Engineer: The target is a RelE/ParE family toxin from a type II toxin-antitoxin system of Verrucomicrobiota.

Target sequence: MFTMHSARKEQRELVRQLVYTVITRDMSTFNPDRFKSWIKETDARFRKVSLMLRFEIRDRVVYFRVKEIRSGRVVYEFETSTRVPFDDRDVIMSVEEGTPSLR

Starting minibinder, 91 residues: DERWRRAMELLKRVFDMAAELFDSGRVVMSTFEYLFFLVQLGKRVVEGYKAGKSLEELIEEMKRVIRELLSPENARVVLEGVDEVVRRFRQ

Predicted complex (target, then binder):
């Protein structure tokens, strides 16, 4: 069991790592399947610290929202510095299959 | 690409330094302000790289972001950290 202080530090660290990855990664190397897999893996890590990852794609830029699971409060929002070679429709999937595209 | 890799390694080291300063309390700001700063810093470096800027120019871009976004007190501490990161990076 983590203390509230420790959980917040772990939350900050995961968000920082995501920010670094998203900014430095060439998003044009993704295809829809790899992107969905990466989102699922990343969201799973966030869920272990009571956060969840949501995304939306507009004009091939991915916009992320990190939310607290309990409250639904958005902790942070940011977008990619490079573009994916697909749009939101190409990665929409059922709730059962993974994280849906949400606003 | 070796040029991209060097630029990203430098950025990573600056991110690590900033995280230590924030976590230790030597730089004081809200978590939101801190993450916003990291995002803007990274975006400016990537944009500068795409514009053909040299590593030295990218370092100066980072310093400009620090001065633009952080309080004078926080900026002073972070800029000192950047100078140390750069010194070690060139060894």
């Amino acid at each position: 069991m983590f203390t509230m202080h420790s959980a917040r530090k772990e939350q900050r660290e995961l968000v920082r790592q995501l920010v670094y990855t998203v900014i430095t990664r060439d998003m044009s190397t993704f295809n829809p399947d790899r992107f969905k897999s990466w989102i699922k893996e990343t969201d799973a890590r966030f869920r272990k610290v009571s956060l969840m990852l949501r995304f939306e794609i507009r004009d091939r830029v991915v916009y992320f929202r990190v939310k607290e699971i309990r409250s639904g409060r958005v902790v942070y929002e940011f977008e990619t510095s490079t573009r994916v070679p697909f749009d939101d429709r190409d990665v929409i999937m059922s709730v059962e299959e993974g994280t849906p595209s949400l606003r | 690409d070796e040029r991209w890799r060097r630029a990203m390694e430098l950025l990573k080291r600056v991110f690590d330094m900033a995280a230590e300063l924030f976590d230790s309390g030597r730089v004081v700001m809200s978590t939101f302000e801190y993450l916003f700063f990291l995002v803007q810093l990274g975006k400016r470096v990537v944009e500068g790289y795409k514009a053909g800027k040299s590593l030295e120019e990218l370092i100066e871009e980072m310093k400009r972001v620090i001065r633009e976004l952080l309080s004078p007190e926080n900026a002073r501490v972070v800029l000192e950290g950047v100078d140390e990161v750069v010194r070690r990076f060139r060894q």

Where do they meet?

Analyst: The binder's first two helices lie against a target helix bearing Arg12, Arg16, Val19 and Tyr20, and a strand and loop running from Val75 to Ser81. All structures and binding outcomes here are predictions, with no measurements behind them.

Engineer: How is predicted binding affected by glutamate in place of the binder's Thr31?

Analyst: Hardly at all, by prediction, so the starting design remains the incumbent. This second-helix threonine rests against target Arg12. Glutamate adds salt bridges to target Arg8 and Arg12, but binder residues 35, 36 and 39 lose interactions with target Tyr76, perhaps cancelling the gain.

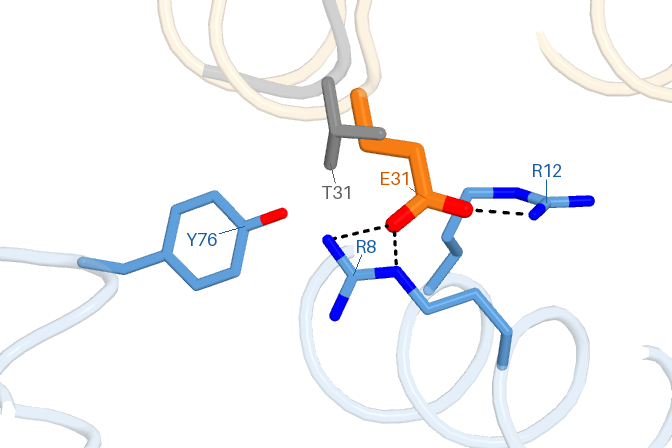
Glutamate (orange) in place of Thr31 (gray), with target Arg8, Arg12 and Tyr76 (blue). Throughout, dashed lines are the polar contacts of just the one model drawn; a bond that most other predictions lack is treated as absent in the text.

Engineer: Is weaker binding predicted with alanine in place of Leu35?

Analyst: No, better binding is expected, and this mutant becomes the incumbent. Alanine still meets target Val15 and Tyr76, though the second helix loses its backbone hydrogen bonds to Tyr76. Binder Phe15 gains contact with target Arg16 and Val19, suggesting that less bulk lets the helices settle differently.

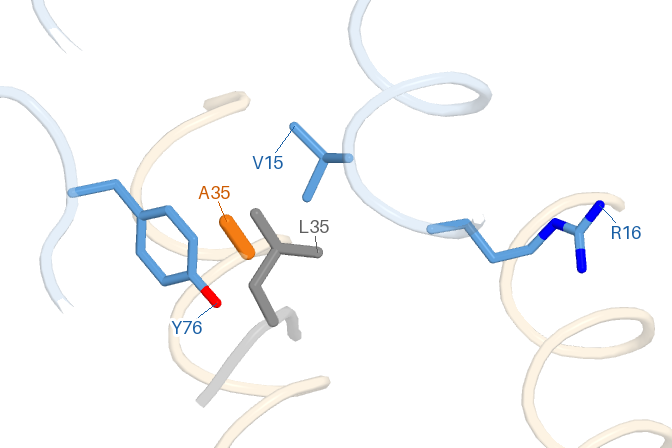
Alanine in place of Leu35, with target Val15, Arg16 and Tyr76.

Engineer: Is tyrosine in place of Lys50 expected to give the target a stronger partner?

Analyst: No, a weaker one is predicted. This second-helix lysine hydrogen-bonds to the backbone of target Ser81, which a rigid ring may struggle to do. The mutant cannot be placed reliably, so its contacts are unknown.

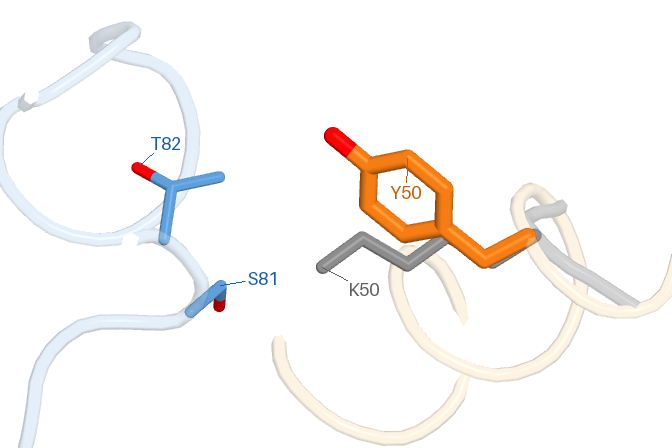
Tyrosine in place of Lys50, with target Ser81 and Thr82.

Engineer: What does glutamate in place of Ala19 do to modelled binding?

Analyst: It lowers predicted binding. This first-helix alanine only grazes target Arg16. An acid might seem suited to that neighbour, but no dependable arrangement emerges, possibly because space is short.

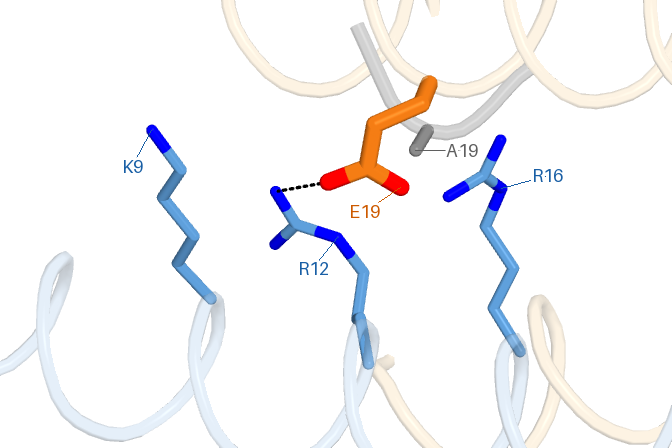
Glutamate in place of Ala19, with target Lys9, Arg12 and Arg16.

Engineer: Is binding expected to fall with arginine in place of Lys12, phenylalanine in place of Tyr34 and methionine in place of Leu38?

Analyst: Yes, far weaker binding is predicted. The original residues meet target Tyr20, Arg12, and Arg16 with Val19, respectively. The mutant's placement is uncertain, and no single substitution can be blamed.

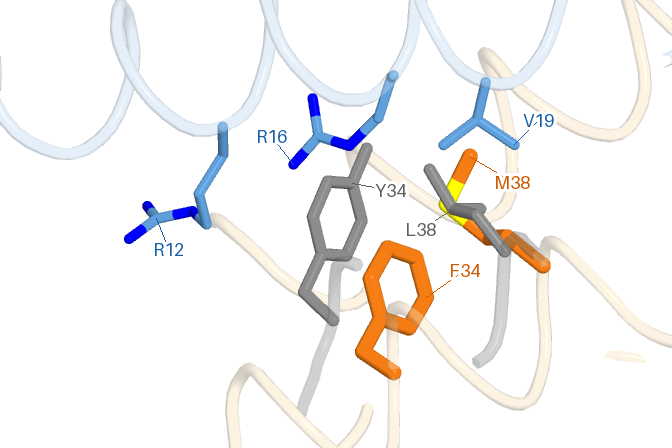
Methionine in place of Leu38 and phenylalanine in place of Tyr34, with target Arg12, Arg16 and Val19.

Engineer: Is leucine in place of Phe15 predicted to make a stronger partner?

Analyst: No, a weaker one, as modelled. The first-helix ring spans target Arg16, Val19 and Tyr20. Leucine probably covers less of that surface, though its contacts are unresolved.

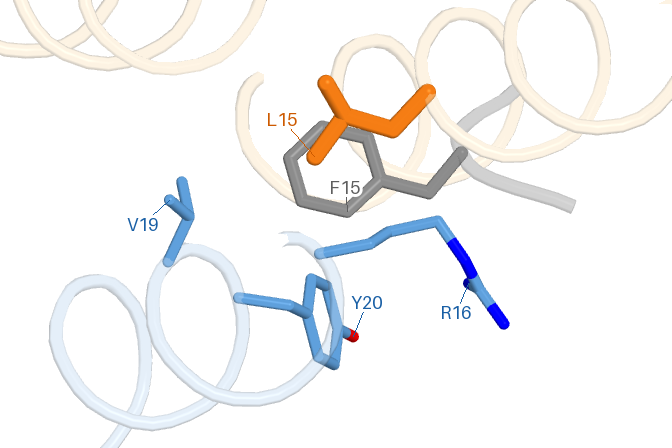
Leucine in place of Phe15, with target Arg16, Val19 and Tyr20.

Engineer: How does computed binding respond to glutamine in place of Ala35?

Analyst: Very badly, by prediction, with no trustworthy fit. Alanine sits against target Val15 and Tyr76. Since leucine also does less well, this spot seems to prefer a small side chain.

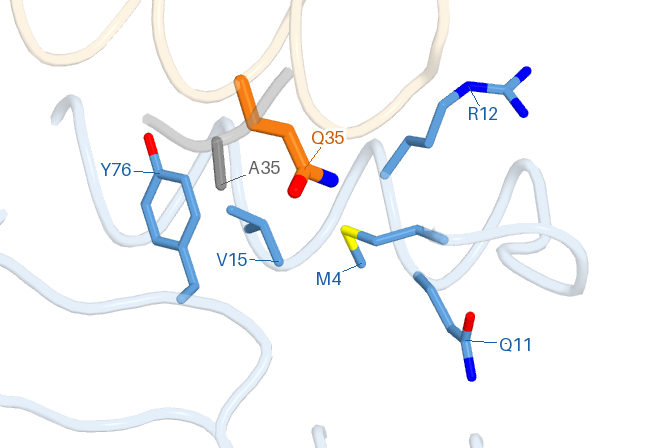
Glutamine in place of Ala35, with target residues including Gln11, Val15 and Tyr76.

Engineer: Is the mutant with tryptophan in place of Val46 expected to bind less well than the incumbent?

Analyst: Yes, weaker binding is predicted. This second-helix valine brushes target Ile23 and Ser81. A large indole may crowd them, but the mutant's geometry is too uncertain to tell.

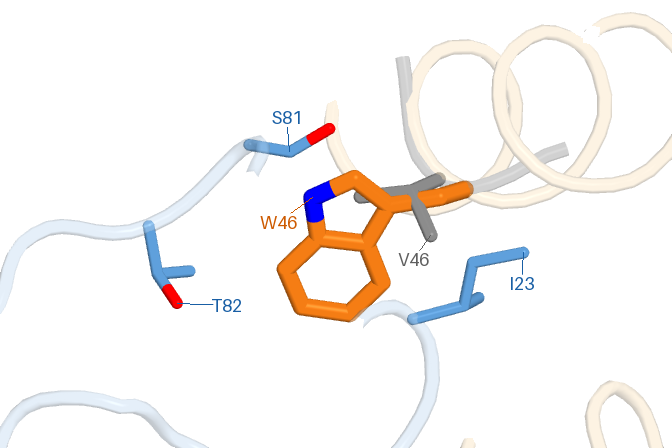
Tryptophan in place of Val46, with target Ile23, Ser81 and Thr82.

Engineer: Are serine in place of Asp23, isoleucine in place of Phe32 and phenylalanine in place of Gly42 expected to yield a stronger partner?

Analyst: No, a far weaker one is predicted, without a reliable arrangement. In the incumbent, Asp23 forms a salt bridge with target Arg12, Phe32 meets target Val75, and Gly42 skims target Ile23. Lost charge or added bulk could each contribute.

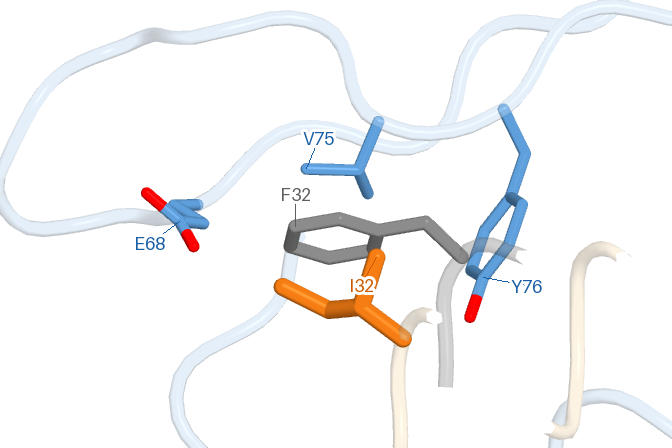
Isoleucine in place of Phe32, with target Glu68, Val75 and Tyr76.

Engineer: How is predicted binding affected by threonine in place of Lys50?

Analyst: Negatively, as computed, and the new contacts are unclear. Threonine may be too short to reach the backbone of target Ser81. Like tyrosine, it lacks lysine's flexible, charged tip.

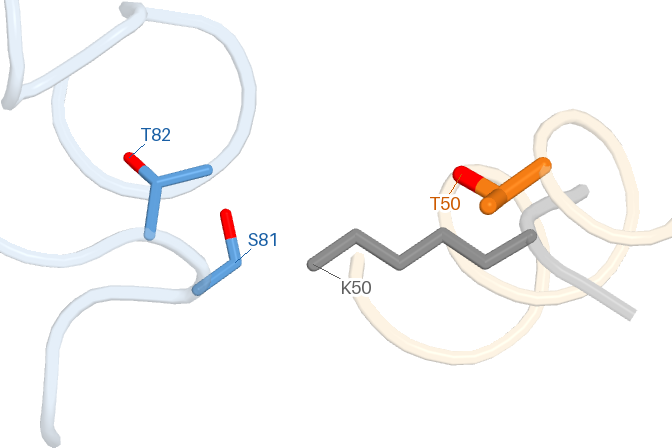
Threonine in place of Lys50, with target Ser81 and Thr82.

Engineer: Is weaker binding predicted for glycine in place of Ala19, glutamine in place of Phe32 and alanine in place of Val78?

Analyst: No, better binding is expected, and all three enter the incumbent. Position 19 still grazes target Arg16, position 32 still meets target Val75, and position 78, in the fourth helix, has no steady target contact. Binder Thr31 loses a hydrogen bond to target Gln11. These contacts don't explain the gain, and no substitution earns individual credit.

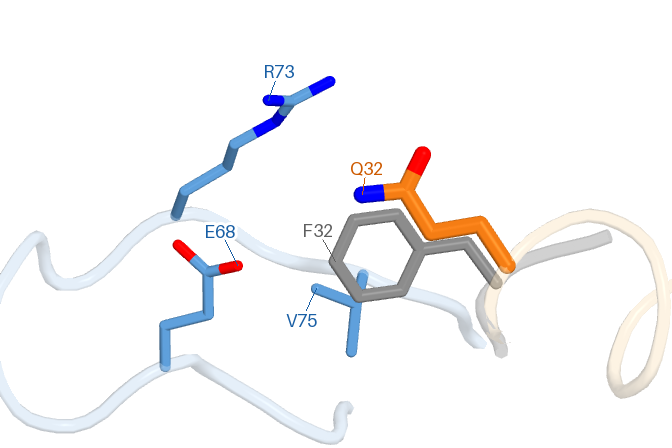
Glutamine in place of Phe32, with target Glu68, Arg73 and Val75.

Engineer: Is alanine in place of Leu11 expected to give a stronger partner?

Analyst: No, a much weaker one, by prediction. Leucine lightly touches target Thr24, and alanine lightly touches target Tyr20, which explains little. Leucine may help support the binder's first helix.

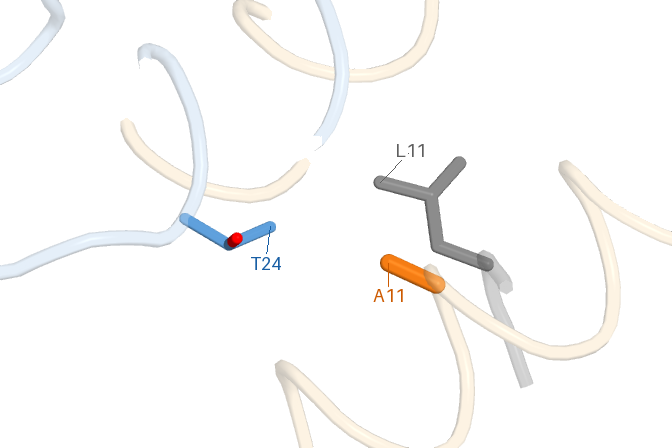
Alanine in place of Leu11, with target Thr24.

Engineer: What happens with phenylalanine in place of Gly42 on its own?

Analyst: Predicted binding drops sharply, and no convincing complex emerges. Glycine lies where the second helix passes target Ile23, probably leaving no room for a ring. This substitution could suffice to explain the earlier loss in the triple mutant containing it.

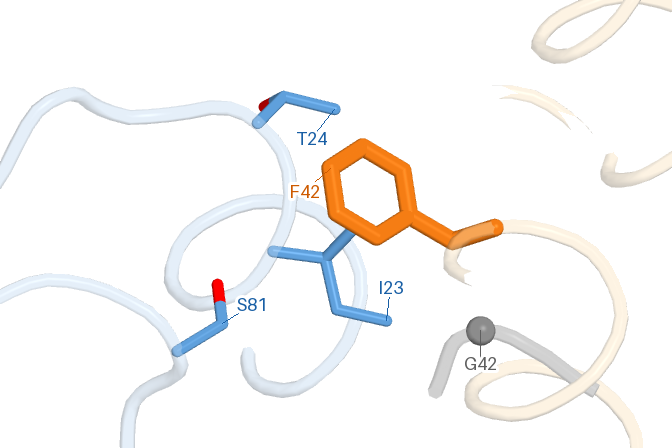
Phenylalanine in place of Gly42, with target Ile23, Thr24 and Ser81.

Engineer: Is valine in place of Phe15 expected to weaken binding?

Analyst: Yes, far weaker binding is predicted. Its placement is unresolved, but valine is shorter even than leucine, supporting the inference that target Arg16, Val19 and Tyr20 favor a broad ring.

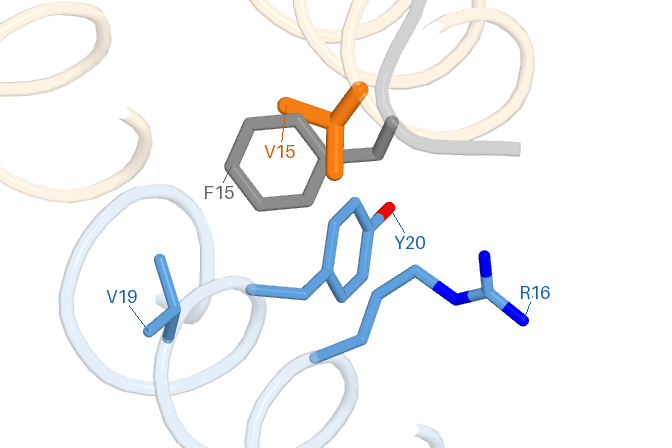
Valine in place of Phe15, with target Arg16, Val19 and Tyr20.

Engineer: Does valine in place of Phe22 make a stronger partner, as modelled?

Analyst: Yes, a far stronger one is predicted, and it becomes the incumbent. Valine keeps the first helix against target Arg12, while binder Tyr34 gains a hydrogen bond to target Arg16. Removing the ring may give these neighbours room to align.

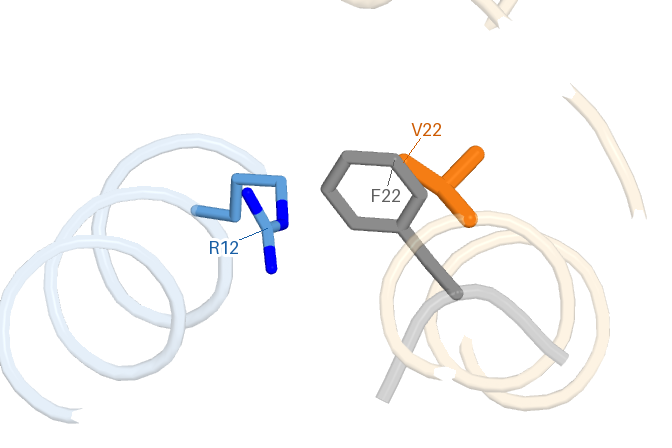
Valine in place of Phe22, with target Arg12.

Engineer: How is predicted binding affected by isoleucine in place of Leu38?

Analyst: Very negatively, as modelled. Leucine lies against target Arg16, and isoleucine also reaches target Val19. However, binder Leu11 loses target Tyr20, and binder Thr31 loses its hydrogen bond to the backbone of target Val75. Branching nearer the backbone may shift the second helix.

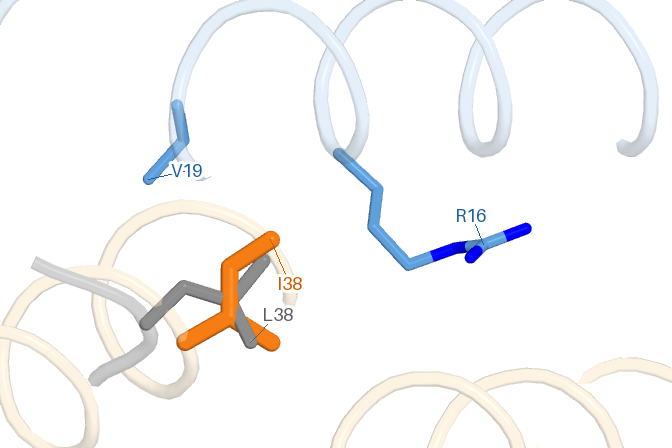
Isoleucine in place of Leu38, with target Arg16 and Val19.

Engineer: Is binding expected to decline with tryptophan in place of Gly19, aspartate in place of Gln32 and glutamine in place of Tyr34?

Analyst: Yes, a large decline is predicted, with no secure placement. Gly19 and Gln32 only brush target Arg16 and Val75, whereas Tyr34 rests on target Arg12 and hydrogen-bonds to Arg16. Crowding at 19 or losing the tyrosine could matter, but the effects aren't separable.

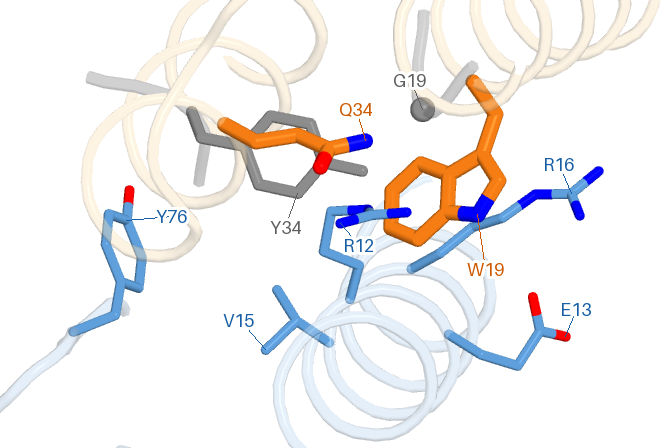
Tryptophan in place of Gly19 and glutamine in place of Tyr34, with target residues including Arg12 and Arg16.

Engineer: Are serine in place of Asp1, glutamate in place of Thr31 and tyrosine in place of Met62 expected to give a stronger partner?

Analyst: No, an equivalent one is predicted, so the incumbent stays. Positions 1 and 62 make no steady target contact either way. Glutamate trades threonine's hydrogen bond to the backbone of target Val75 for one to target Tyr76 and a salt bridge with target Arg12. Again, extra charge pairing brings no evident benefit.

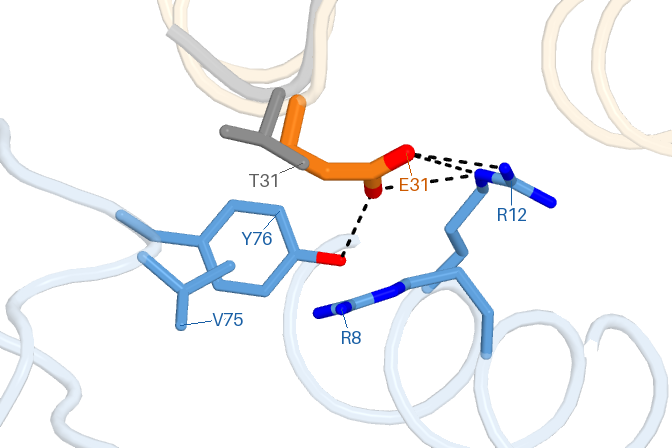
Glutamate in place of Thr31, with target Arg8, Arg12, Val75 and Tyr76.

Engineer: Which design is best overall?

Analyst: The one carrying Gly19, Val22, Gln32, Ala35 and Ala78. It has a confidently modelled interface and is predicted to bind far better than the start.

Final sequence: DERWRRAMELLKRVFDMAGELVDSGRVVMSTQEYAFFLVQLGKRVVEGYKAGKSLEELIEEMKRVIRELLSPENARVALEGVDEVVRRFRQ

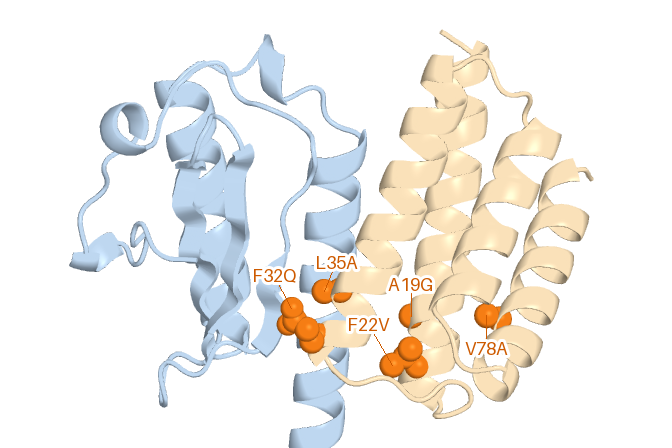
The final complex, with the target pale blue, the binder pale orange and side chains differing from the start as orange spheres.

Engineer: What does this target want from a binder?

Analyst: On the binder's first helix, the predictions favor aromatic Phe15 across target Arg16, Val19 and Tyr20, with Leu11 beside it. Binder Asp16 and Asp23 pair with target Arg16 and Arg12, while binder Trp4, Met8 and Lys12 cover target Tyr20 and Thr24, though none of those five is tested alone.

On the second helix, they favor leucine at 38 against target Arg16 and lysine at 50, although its bond to target Ser81 is not among the final contacts. Binder Thr31 and Tyr34 supply hydrogen bonds to target Val75 and Arg16, and binder Val39 meets target Val19 and Phe78.

Small residues are favored around these contacts: valine at 22, alanine at 35, glycine at 42 and, less certainly, glycine at 19. The predictions argue against large rings at 42 or 46, isoleucine at 38, shrinking 11 or 15, and assuming that another salt bridge will help.